User: What is the target, and where does the antibody sit?

Reply: It is a DUF3768 domain-containing protein from Acaryochloris. The site spans several strands, with adjoining loops and helices. Every structure and binding outcome here is computed, with no experimental measurement behind it.

User: The target sequence is: MTITEATQATTIAQLNDRFRQGDHTLGQVYTTQLVQGLSSEEQQELFRLVRTFDDFNLSNDPRGEHNFGRIKFKGEVFNFKIDYYSPDLIHGSEDPEDLTITIRVLTLMHSSEY

The starting antibody Fv is: VH: QVQLQESGPGLVKPSETLSLTCTVSGFSLGVREIHWVRQAPGKGLEWLGVISVTDIIVYNTPFTSRLTISVDTSKNQFSLKLSSVTAADTAVYYCARQYLTVRSHWGQGTLVTVSS VL: EIVLTQSPDFQSVTPKEKVTITCRASQSIGSSLHWYQQKPDQSPKLLIKHASQSVSGIPSRFSGSGSGTDFTLTINSLEAEDAATYYCQQNYITQDTFGQGTKLEIK

This is the structural model for those sequences.
């Protein structure tokens, strides 16, 4: 990892953390069918766990981007994943640090839906 | 130049299925995030559901048993079906494109009346 | 699900006056609250995004404020053309919801 790559990963991680923690000006948040089936109270708690998640390490986050995590909740495993799209919502962003050309999509899912 | 146009029947009989199409033009790439919203006469806006860029479908909870949202990407056409309709489903139905986390483009709306 | 409650339901206002419309969320939604204007027989039109951010083409007399659970739309010098129904809408977590609307009439 070069200095430039480490600096970019840190910046991307900061933007992903900001988005995950509630700054939805950066993107869109979706839930999958099994998450939608949870009660409103359960969904609120699961999103609190997403917002406070900090268990990133080289094993589960080798690029240091903070764009994926696994959360244990009520005996089940849920994943969040952040994808980077260009504004057309079809192609990937050319530069995830450039907010003028990037829309983030966070998907919260049961691990069986991954 | 993005334009959305709802189309469908003006009249549907009770217990039948309401079917609508939202056609998107002015955009040659597939538009994947279309929200459906309705408004009963004299009433407020009611969100019905969405199909996202990743094909995730979310319905408003009261409609989960009756509502189907789909897309035909080859035609840039989004479809809504609402089964077992009653007079309470009489409304203007809108489709709206969400872009940059906000609903900035709306169709004109199409009135559907449920009547014997 | 996140319920949005607007206040007032209806208001009659003299032109040039300041109008304030509020929207309260049943749980914190950060800044994921947007305001729409709907004139009779027209589609909704976006006025304010992300609680307080301006929208291109919208007159500067429209402004928004708030975060968390309490949000306000302000029209600083009302014009006759502002007679409409105003809705708040949240998309913090899909399922989206709208407030019940505030109908604004001009005397």
């Amino acid at each position: 990892m070069t200095i430039t790559e480490a600096t970019q990963a840190t910046t991307i991680a900061q933007l992903n953390d900001r988005f995950r923690q509630g700054d939805h000006t950066l993107g869109q948040v979706y839930t999958t069918q099994l998450v939608q089936g949870l009660s409103s109270e359960e969904q609120q708690e699961l999103f609190r766990l997403v917002r406070t998640f900090d268990d990133f390490n080289l094993s589960n986050d080798p690029r240091g981007e903070h764009n994926f995590g696994r959360i244990k909740f009520k005996g089940e495993v849920f994943n969040f994943k952040i994808d980077y799209y260009s504004p057309d919502l079809i192609h990937g962003s050319e530069d995830p640090e450039d907010l003028t050309i990037t829309i983030r999509v966070l998907t919260l899912m049961h691990s069986s839906e991954y | 130049q993005v334009q959305l146009q709802e189309s469908g029947p003006g009249l549907v009989k009770p217990s039948e299925t309401l079917s609508l199409t939202c056609t998107v033009s002015g955009f040659s790439l597939g538009v994947r995030e279309i929200h459906w919203v309705r408004q009963a006469p004299g009433k407020g806006l009611e969100w019905l559901g969405v199909i996202s860029v990743t094909d995730i479908i979310v319905y408003n909870t009261p409609f989960t048993s009756r509502l189907t949202i789909s897309v035909d990407t080859s035609k840039n056409q989004f479809s809504l079906k609402l089964s077992s309709v009653t007079a309470a489903d009489t409304a203007v139905y809108y489709c709206a494109r969400q872009y940059l986390t906000v609903r900035s483009h709306w169709g004109q709306g199409t009135l559907v009346t449920v009547s014997s | 699900e996140i319920v949005l409650t607007q206040s007032p339901d209806f208001q009659s206002v003299t032109p040039k006056e300041k109008v304030t419309i509020t929207c309260r969320a049943s749980q914190s939604i950060g800044s994921s609250l947007h305001w729409y204007q709907q004139k009779p027989d027209q589609s909704p039109k976006l006025l304010i995004k992300h609680a307080s951010q301006s929208v291109s083409g919208i007159p500067s007399r429209f402004s928004g404020s708030g975060s968390g659970t309490d949000f306000t739309l302000t029209i600083n010098s009302l014009e006759a053309e502002d007679a409409a129904t105003y809705y708040c809408q949240q998309n913090y977590i899909t399922q989206d919801t709208f407030g019940q609307g505030t109908k604004l009439e001009i005397k």

How do they meet?

Reply: Numbering runs sequentially along each chain, without an antibody numbering scheme. The heavy chain covers target Y30, Y85 and I103 on the strands, plus the loop from P87 to L89. The light chain meets target H24 and T25 in another loop, V29 on a strand, and Q44 and F47 on a helix.

User: What does the first step, heavy-chain G30I, do?

Reply: This CDR-H1 glycine grazes target D88 and I90. With isoleucine, predicted affinity falls, so the starting design remains the current lead. No reliable pose emerges, but a branched side chain may restrict a loop shape that glycine permits.

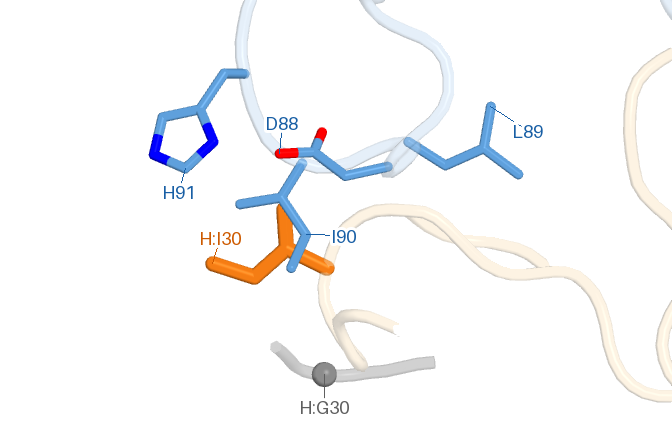
Heavy-chain G30I is overlaid on the earlier pose, with the old residue gray, the new one orange, and target D88, L89, I90 and H91 blue. Here and below, any dashes link polar atoms that lie close in one sampled model; a bond that most other predictions lack is treated as absent in the text.

User: What about light-chain S32G/T94D?

Reply: Light-chain S32 in CDR-L1 brushes target H24, while T94 in CDR-L3 hydrogen-bonds to the backbone of target V29. The predicted effect is negative, and the binding geometry is uncertain. Aspartate might bring an unpaired charge against the target backbone, though either change could be responsible.

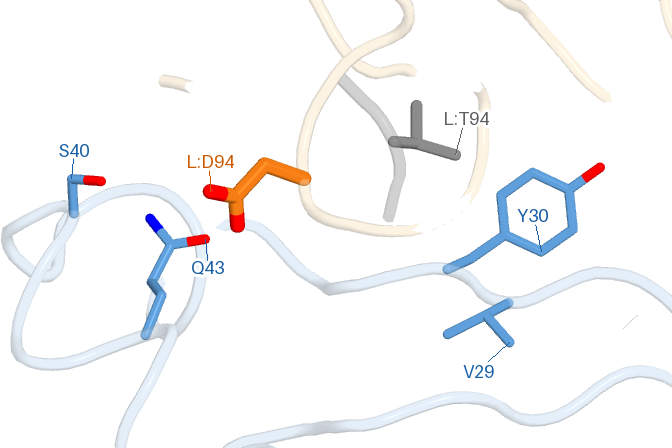
Light-chain T94D is overlaid on the earlier pose near target V29, Y30, S40 and Q43.

User: And heavy-chain L29I with light-chain I93T?

Reply: The CDR-H1 leucine rests against target D88, and the CDR-L3 isoleucine against target F47. The pair is computed to be unfavorable. Its contacts cannot be assigned with confidence. Polar threonine may suit the aromatic ring less well, or the altered branching may disturb CDR-H1.

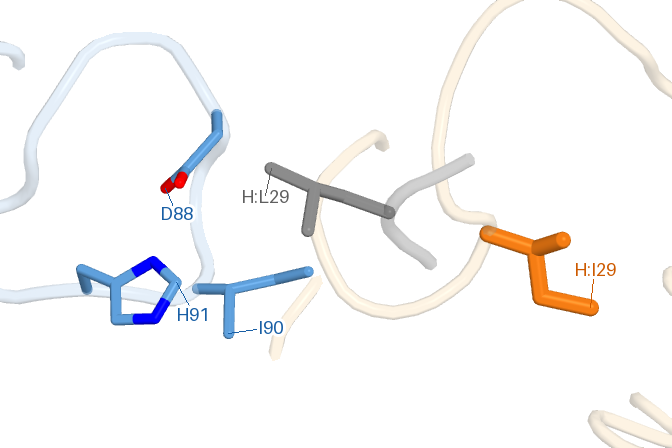
Heavy-chain L29I is overlaid on the earlier pose beside target D88, I90 and H91.

User: How does heavy-chain G30V fare?

Reply: This again replaces the glycine at the edge of target D88 and I90. Valine is expected to reduce affinity and gives no dependable pose. Like isoleucine, it branches right next to the backbone, which this position may accommodate poorly.

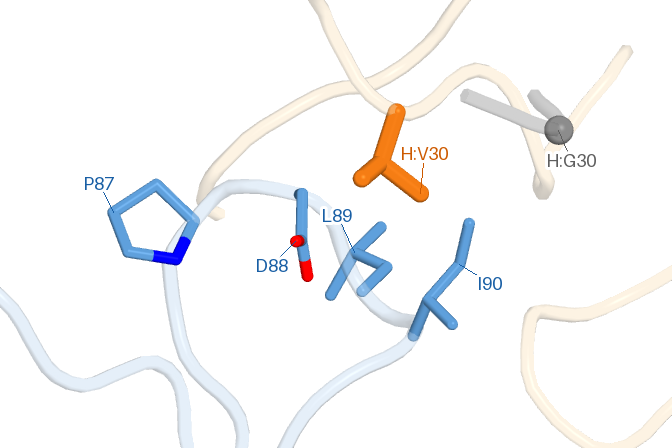
Heavy-chain G30V is overlaid on the earlier pose alongside target P87, D88, L89 and I90.

User: What happens with heavy-chain S52W?

Reply: This CDR-H2 serine lies against target Y30. With tryptophan, the modelled interface deteriorates. The antibody's placement becomes uncertain, plausibly because a bulky double ring cannot fit the space that serine occupies beside the tyrosine.

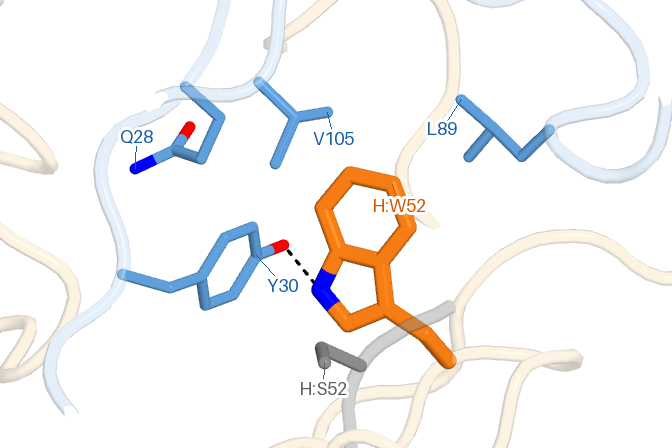
Heavy-chain S52W is shown with target Q28, Y30, L89 and V105.

User: And heavy-chain Y99F?

Reply: The tyrosine, in CDR-H3, leans on target P87. Predicted affinity falls. Phenylalanine lacks only the hydroxyl, which suggests that this group matters, but there is no trustworthy new pose and the original contacts do not explain why.

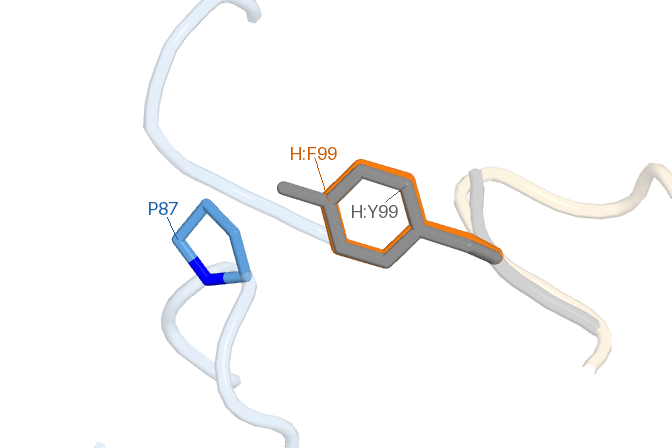
Heavy-chain Y99F is overlaid on the earlier pose next to target P87.

User: What does light-chain G30F do?

Reply: This CDR-L1 glycine has no consistent contact with the target. The change is expected to enhance affinity and is carried into the current lead. Phenylalanine lies against target R51, and heavy-chain R32 now meets target I90. The ring probably helps by covering unused surface, since arginine's long chain and flat charged group both pair well with aromatics.

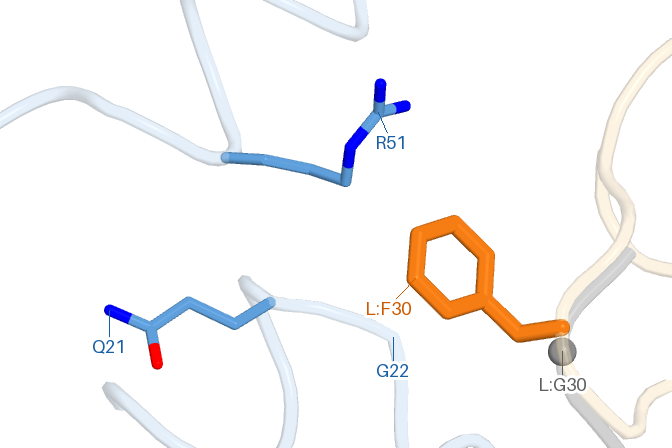
Light-chain G30F appears with target Q21, G22 and R51.

User: How about heavy-chain G30Q/S52T?

Reply: The glycine skims target D88 and I90, and the serine sits against target Y30. Predicted affinity is essentially unchanged, so the current lead stays. Both replacements keep those contacts, although heavy-chain R32 loses its packing against target I90. In this pairing, heavy-chain position 30 seems to tolerate a residue that does not branch near the backbone, and position 52 a little extra bulk.

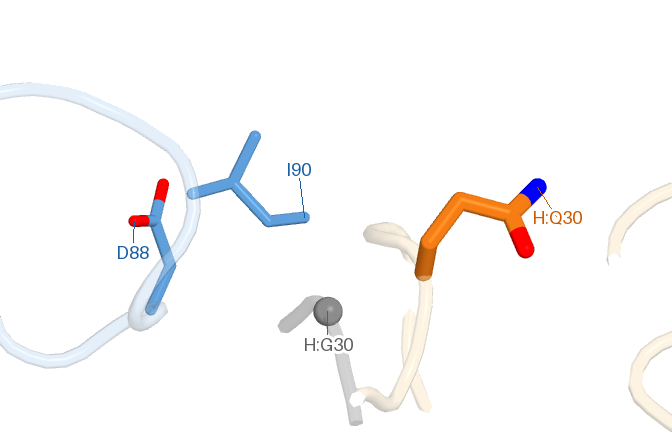
Heavy-chain G30Q is drawn beside target D88 and I90.

User: What about heavy-chain R32L with light-chain S32Q?

Reply: In the current lead, the CDR-H1 arginine contacts target I90, and the CDR-L1 serine hydrogen-bonds to target H24. The predicted effect is strongly negative, with no reliable arrangement of the complex. Glutamine may be too long to reproduce serine's bond, but this step cannot separate that from losing the arginine.

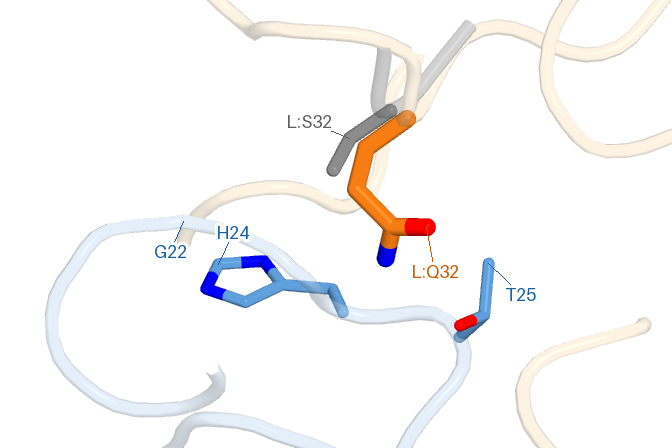
Light-chain S32Q is shown near target G22, H24 and T25.

User: And light-chain N91T/Y92L?

Reply: Both sit in CDR-L3. The asparagine only brushes target H24, whereas the tyrosine rests on it, bonds to it through the backbone, and hydrogen-bonds to target R51. Predicted affinity falls sharply, and the pose is unresolved. Leucine has neither ring nor hydroxyl to bridge those residues, a likely cost, though threonine may contribute too.

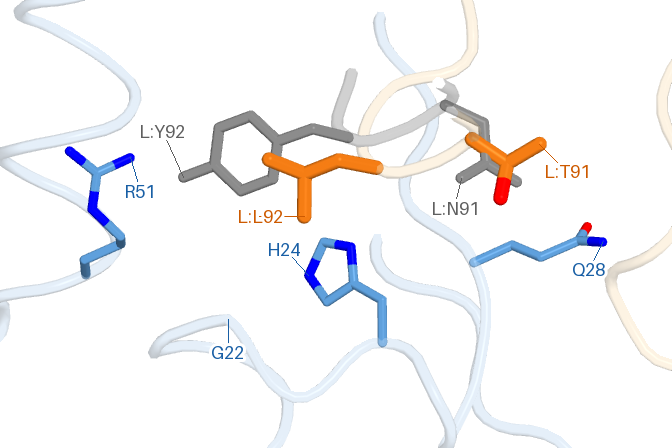
Light-chain N91T/Y92L appears with target G22, H24, Q28 and R51.

User: What comes of heavy-chain L100A?

Reply: This CDR-H3 leucine presses against target I103. The modelled interface improves greatly, and the variant becomes the current lead. Alanine still reaches I103, and its backbone now hydrogen-bonds to that of target P87. Heavy-chain E33 and Q98 gain packing against target L89, heavy-chain I56 replaces E33 in packing against target Y30, and light-chain E1 loses a bond to target S40. The smaller side chain probably lets the loop settle close enough to pair backbones.

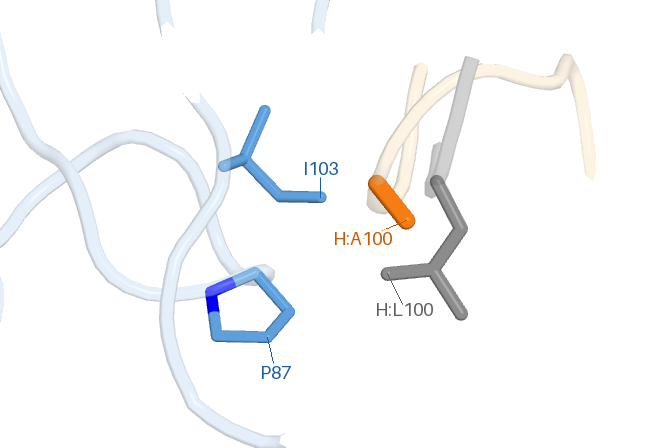
Heavy-chain L100A is drawn with target P87 and I103.

User: What does heavy-chain R32L do on its own?

Reply: The arginine now makes only glancing contact with target L89 and I90. Replacing it is computed to be highly unfavorable. Leucine finds no lasting contact, heavy-chain E33 and Q98 lose their packing against target L89, and heavy-chain I57 loses its bond to target Q36, although the light-chain E1 bond returns. The arginine may therefore act indirectly, holding its neighbors in position.

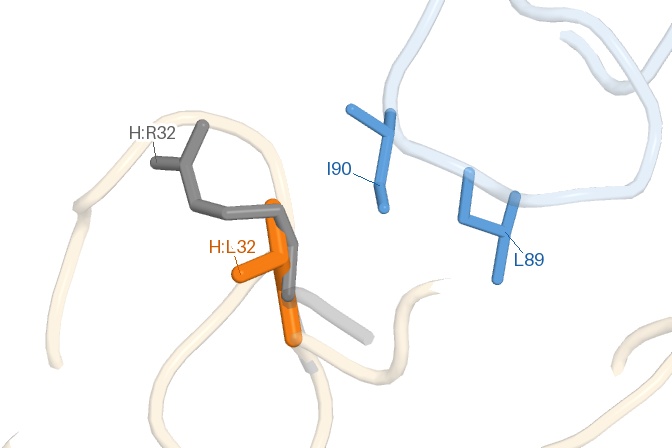
Heavy-chain R32L is shown beside target L89 and I90.

User: How does heavy-chain E33G/T54K fare?

Reply: The CDR-H1 glutamate hydrogen-bonds to target Y30 and lies against L89, while the CDR-H2 threonine rests on target Y85. Predicted affinity rises, and both changes join the current lead. Glycine only skims L89. Lysine keeps the Y85 contact and forms a salt bridge with target D83, though near the like charge of K81.

Heavy-chain R97 gains a bond to the backbone of target D88, and heavy-chain V58 and T101 meet target Y30 and I103, respectively. Contacts with target Q36 and T107 are lost. The benefit could come from the salt bridge or from the room that glycine frees.

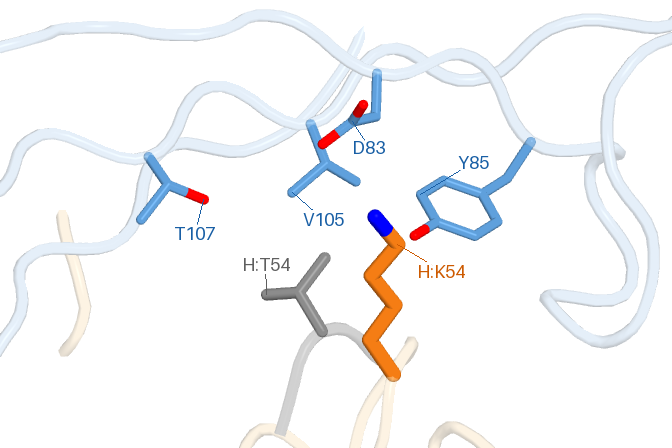
Heavy-chain T54K appears with target D83, Y85, V105 and T107.

User: And heavy-chain K54A?

Reply: That lysine pairs with target D83, lies against Y85 and sits near K81. The predicted effect is neutral, and the current lead keeps lysine. Alanine merely grazes Y85, so the salt bridge seems to add little overall, perhaps being offset by repulsion. This points toward heavy-chain E33G as the source of the previous gain, although that step does not test it alone.

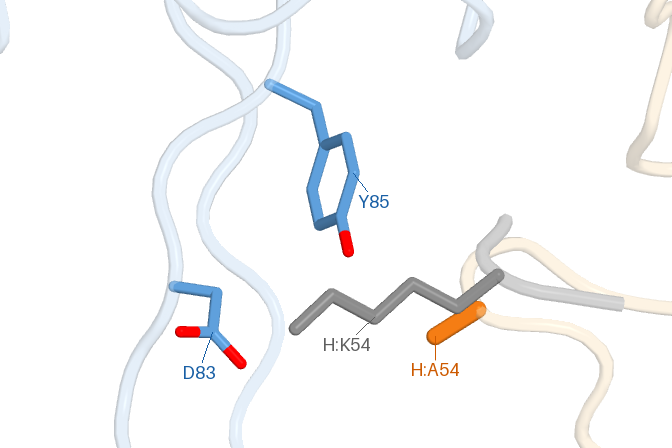
Heavy-chain K54A is drawn next to target D83 and Y85.

User: What about heavy-chain Y99L with light-chain Q27D?

Reply: The tyrosine now covers target P87 and D88, while the CDR-L1 glutamine just reaches target Q44. The pair is expected to reduce affinity. Aspartate keeps that faint contact, but leucine has no stable partner. Contacts with target Q36 and T107 return, while some with Q28, Y30 and Y85 disappear. Losing the tyrosine is the likelier cause, given that phenylalanine also fares poorly there.

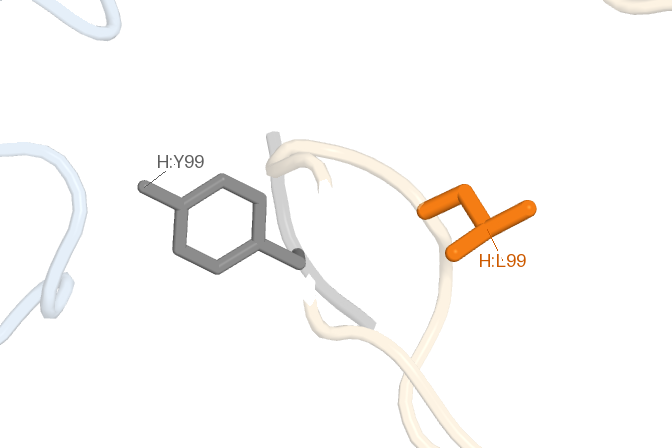
Heavy-chain Y99L is shown with the old binder overlaid on the new pose and no target residue close enough to draw.

User: What happens with heavy-chain S52G/R97P?

Reply: The serine both touches and hydrogen-bonds to target Y30, and the CDR-H3 arginine bonds to the backbone of target D88. The modelled interface deteriorates. Glycine scarcely reaches Y30, proline makes no persistent contact, and heavy-chain Y99 loses its packing against D88. Heavy-chain V53 gains contact with Y30 as V58 shifts to target Q36. Either lost hydrogen bond could matter, and proline may also distort the loop.

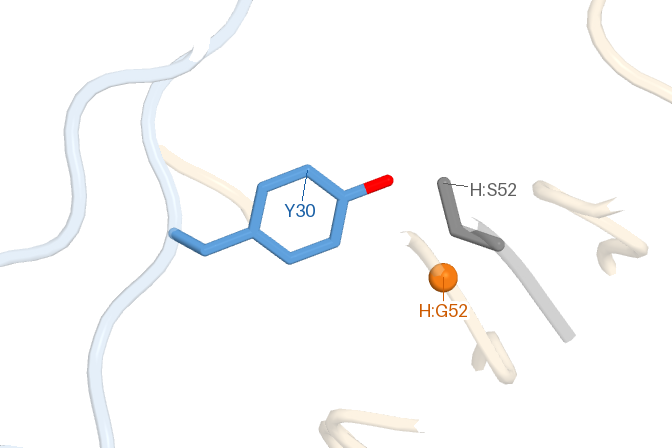
Heavy-chain S52G appears beside target Y30.

User: Which design ranks highest overall?

Reply: It carries heavy-chain E33G/T54K/L100A and light-chain G30F. Its predicted affinity is far above that of the starting design, and its interface is modelled with confidence.

Its sequence is: VH: QVQLQESGPGLVKPSETLSLTCTVSGFSLGVRGIHWVRQAPGKGLEWLGVISVKDIIVYNTPFTSRLTISVDTSKNQFSLKLSSVTAADTAVYYCARQYATVRSHWGQGTLVTVSS VL: EIVLTQSPDFQSVTPKEKVTITCRASQSIFSSLHWYQQKPDQSPKLLIKHASQSVSGIPSRFSGSGSGTDFTLTINSLEAEDAATYYCQQNYITQDTFGQGTKLEIK

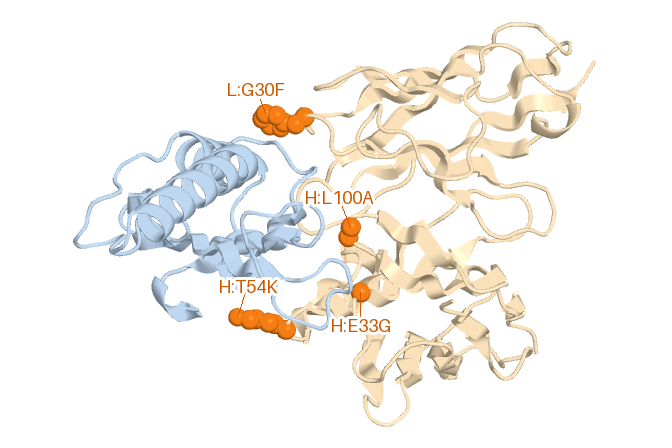
The whole final complex shows the target in pale blue and the binder in pale orange, with side chains that differ from the start as orange spheres.

User: What does this target want from a binder?

Reply: The predictions favor a close fit of CDR-H3 against the target loop from P87 to L89. On the heavy chain, that means a small residue at 100 for backbone pairing, tyrosine at 99, and the hydrogen bonds of R97 and Q98. Heavy-chain position 52 suits a small hydroxyl side chain beside target Y30, with hydrophobic I56 and V58 around that ring. Glycine appears useful at heavy-chain 33, while 54 accepts lysine or alanine.

On the light chain, they favor aromatic F30 and Y92 near target R51. The best design also retains light-chain S32 bonding to target H24, light-chain I93 against target F47, and light-chain T94 bonding along the target strand at V29 and T31, although these are varied only in paired changes.

The predictions argue against valine or isoleucine at heavy-chain 30, tryptophan at heavy-chain 52, and leucine in place of heavy-chain R32, which seems to matter far more than its slight contact with the target suggests.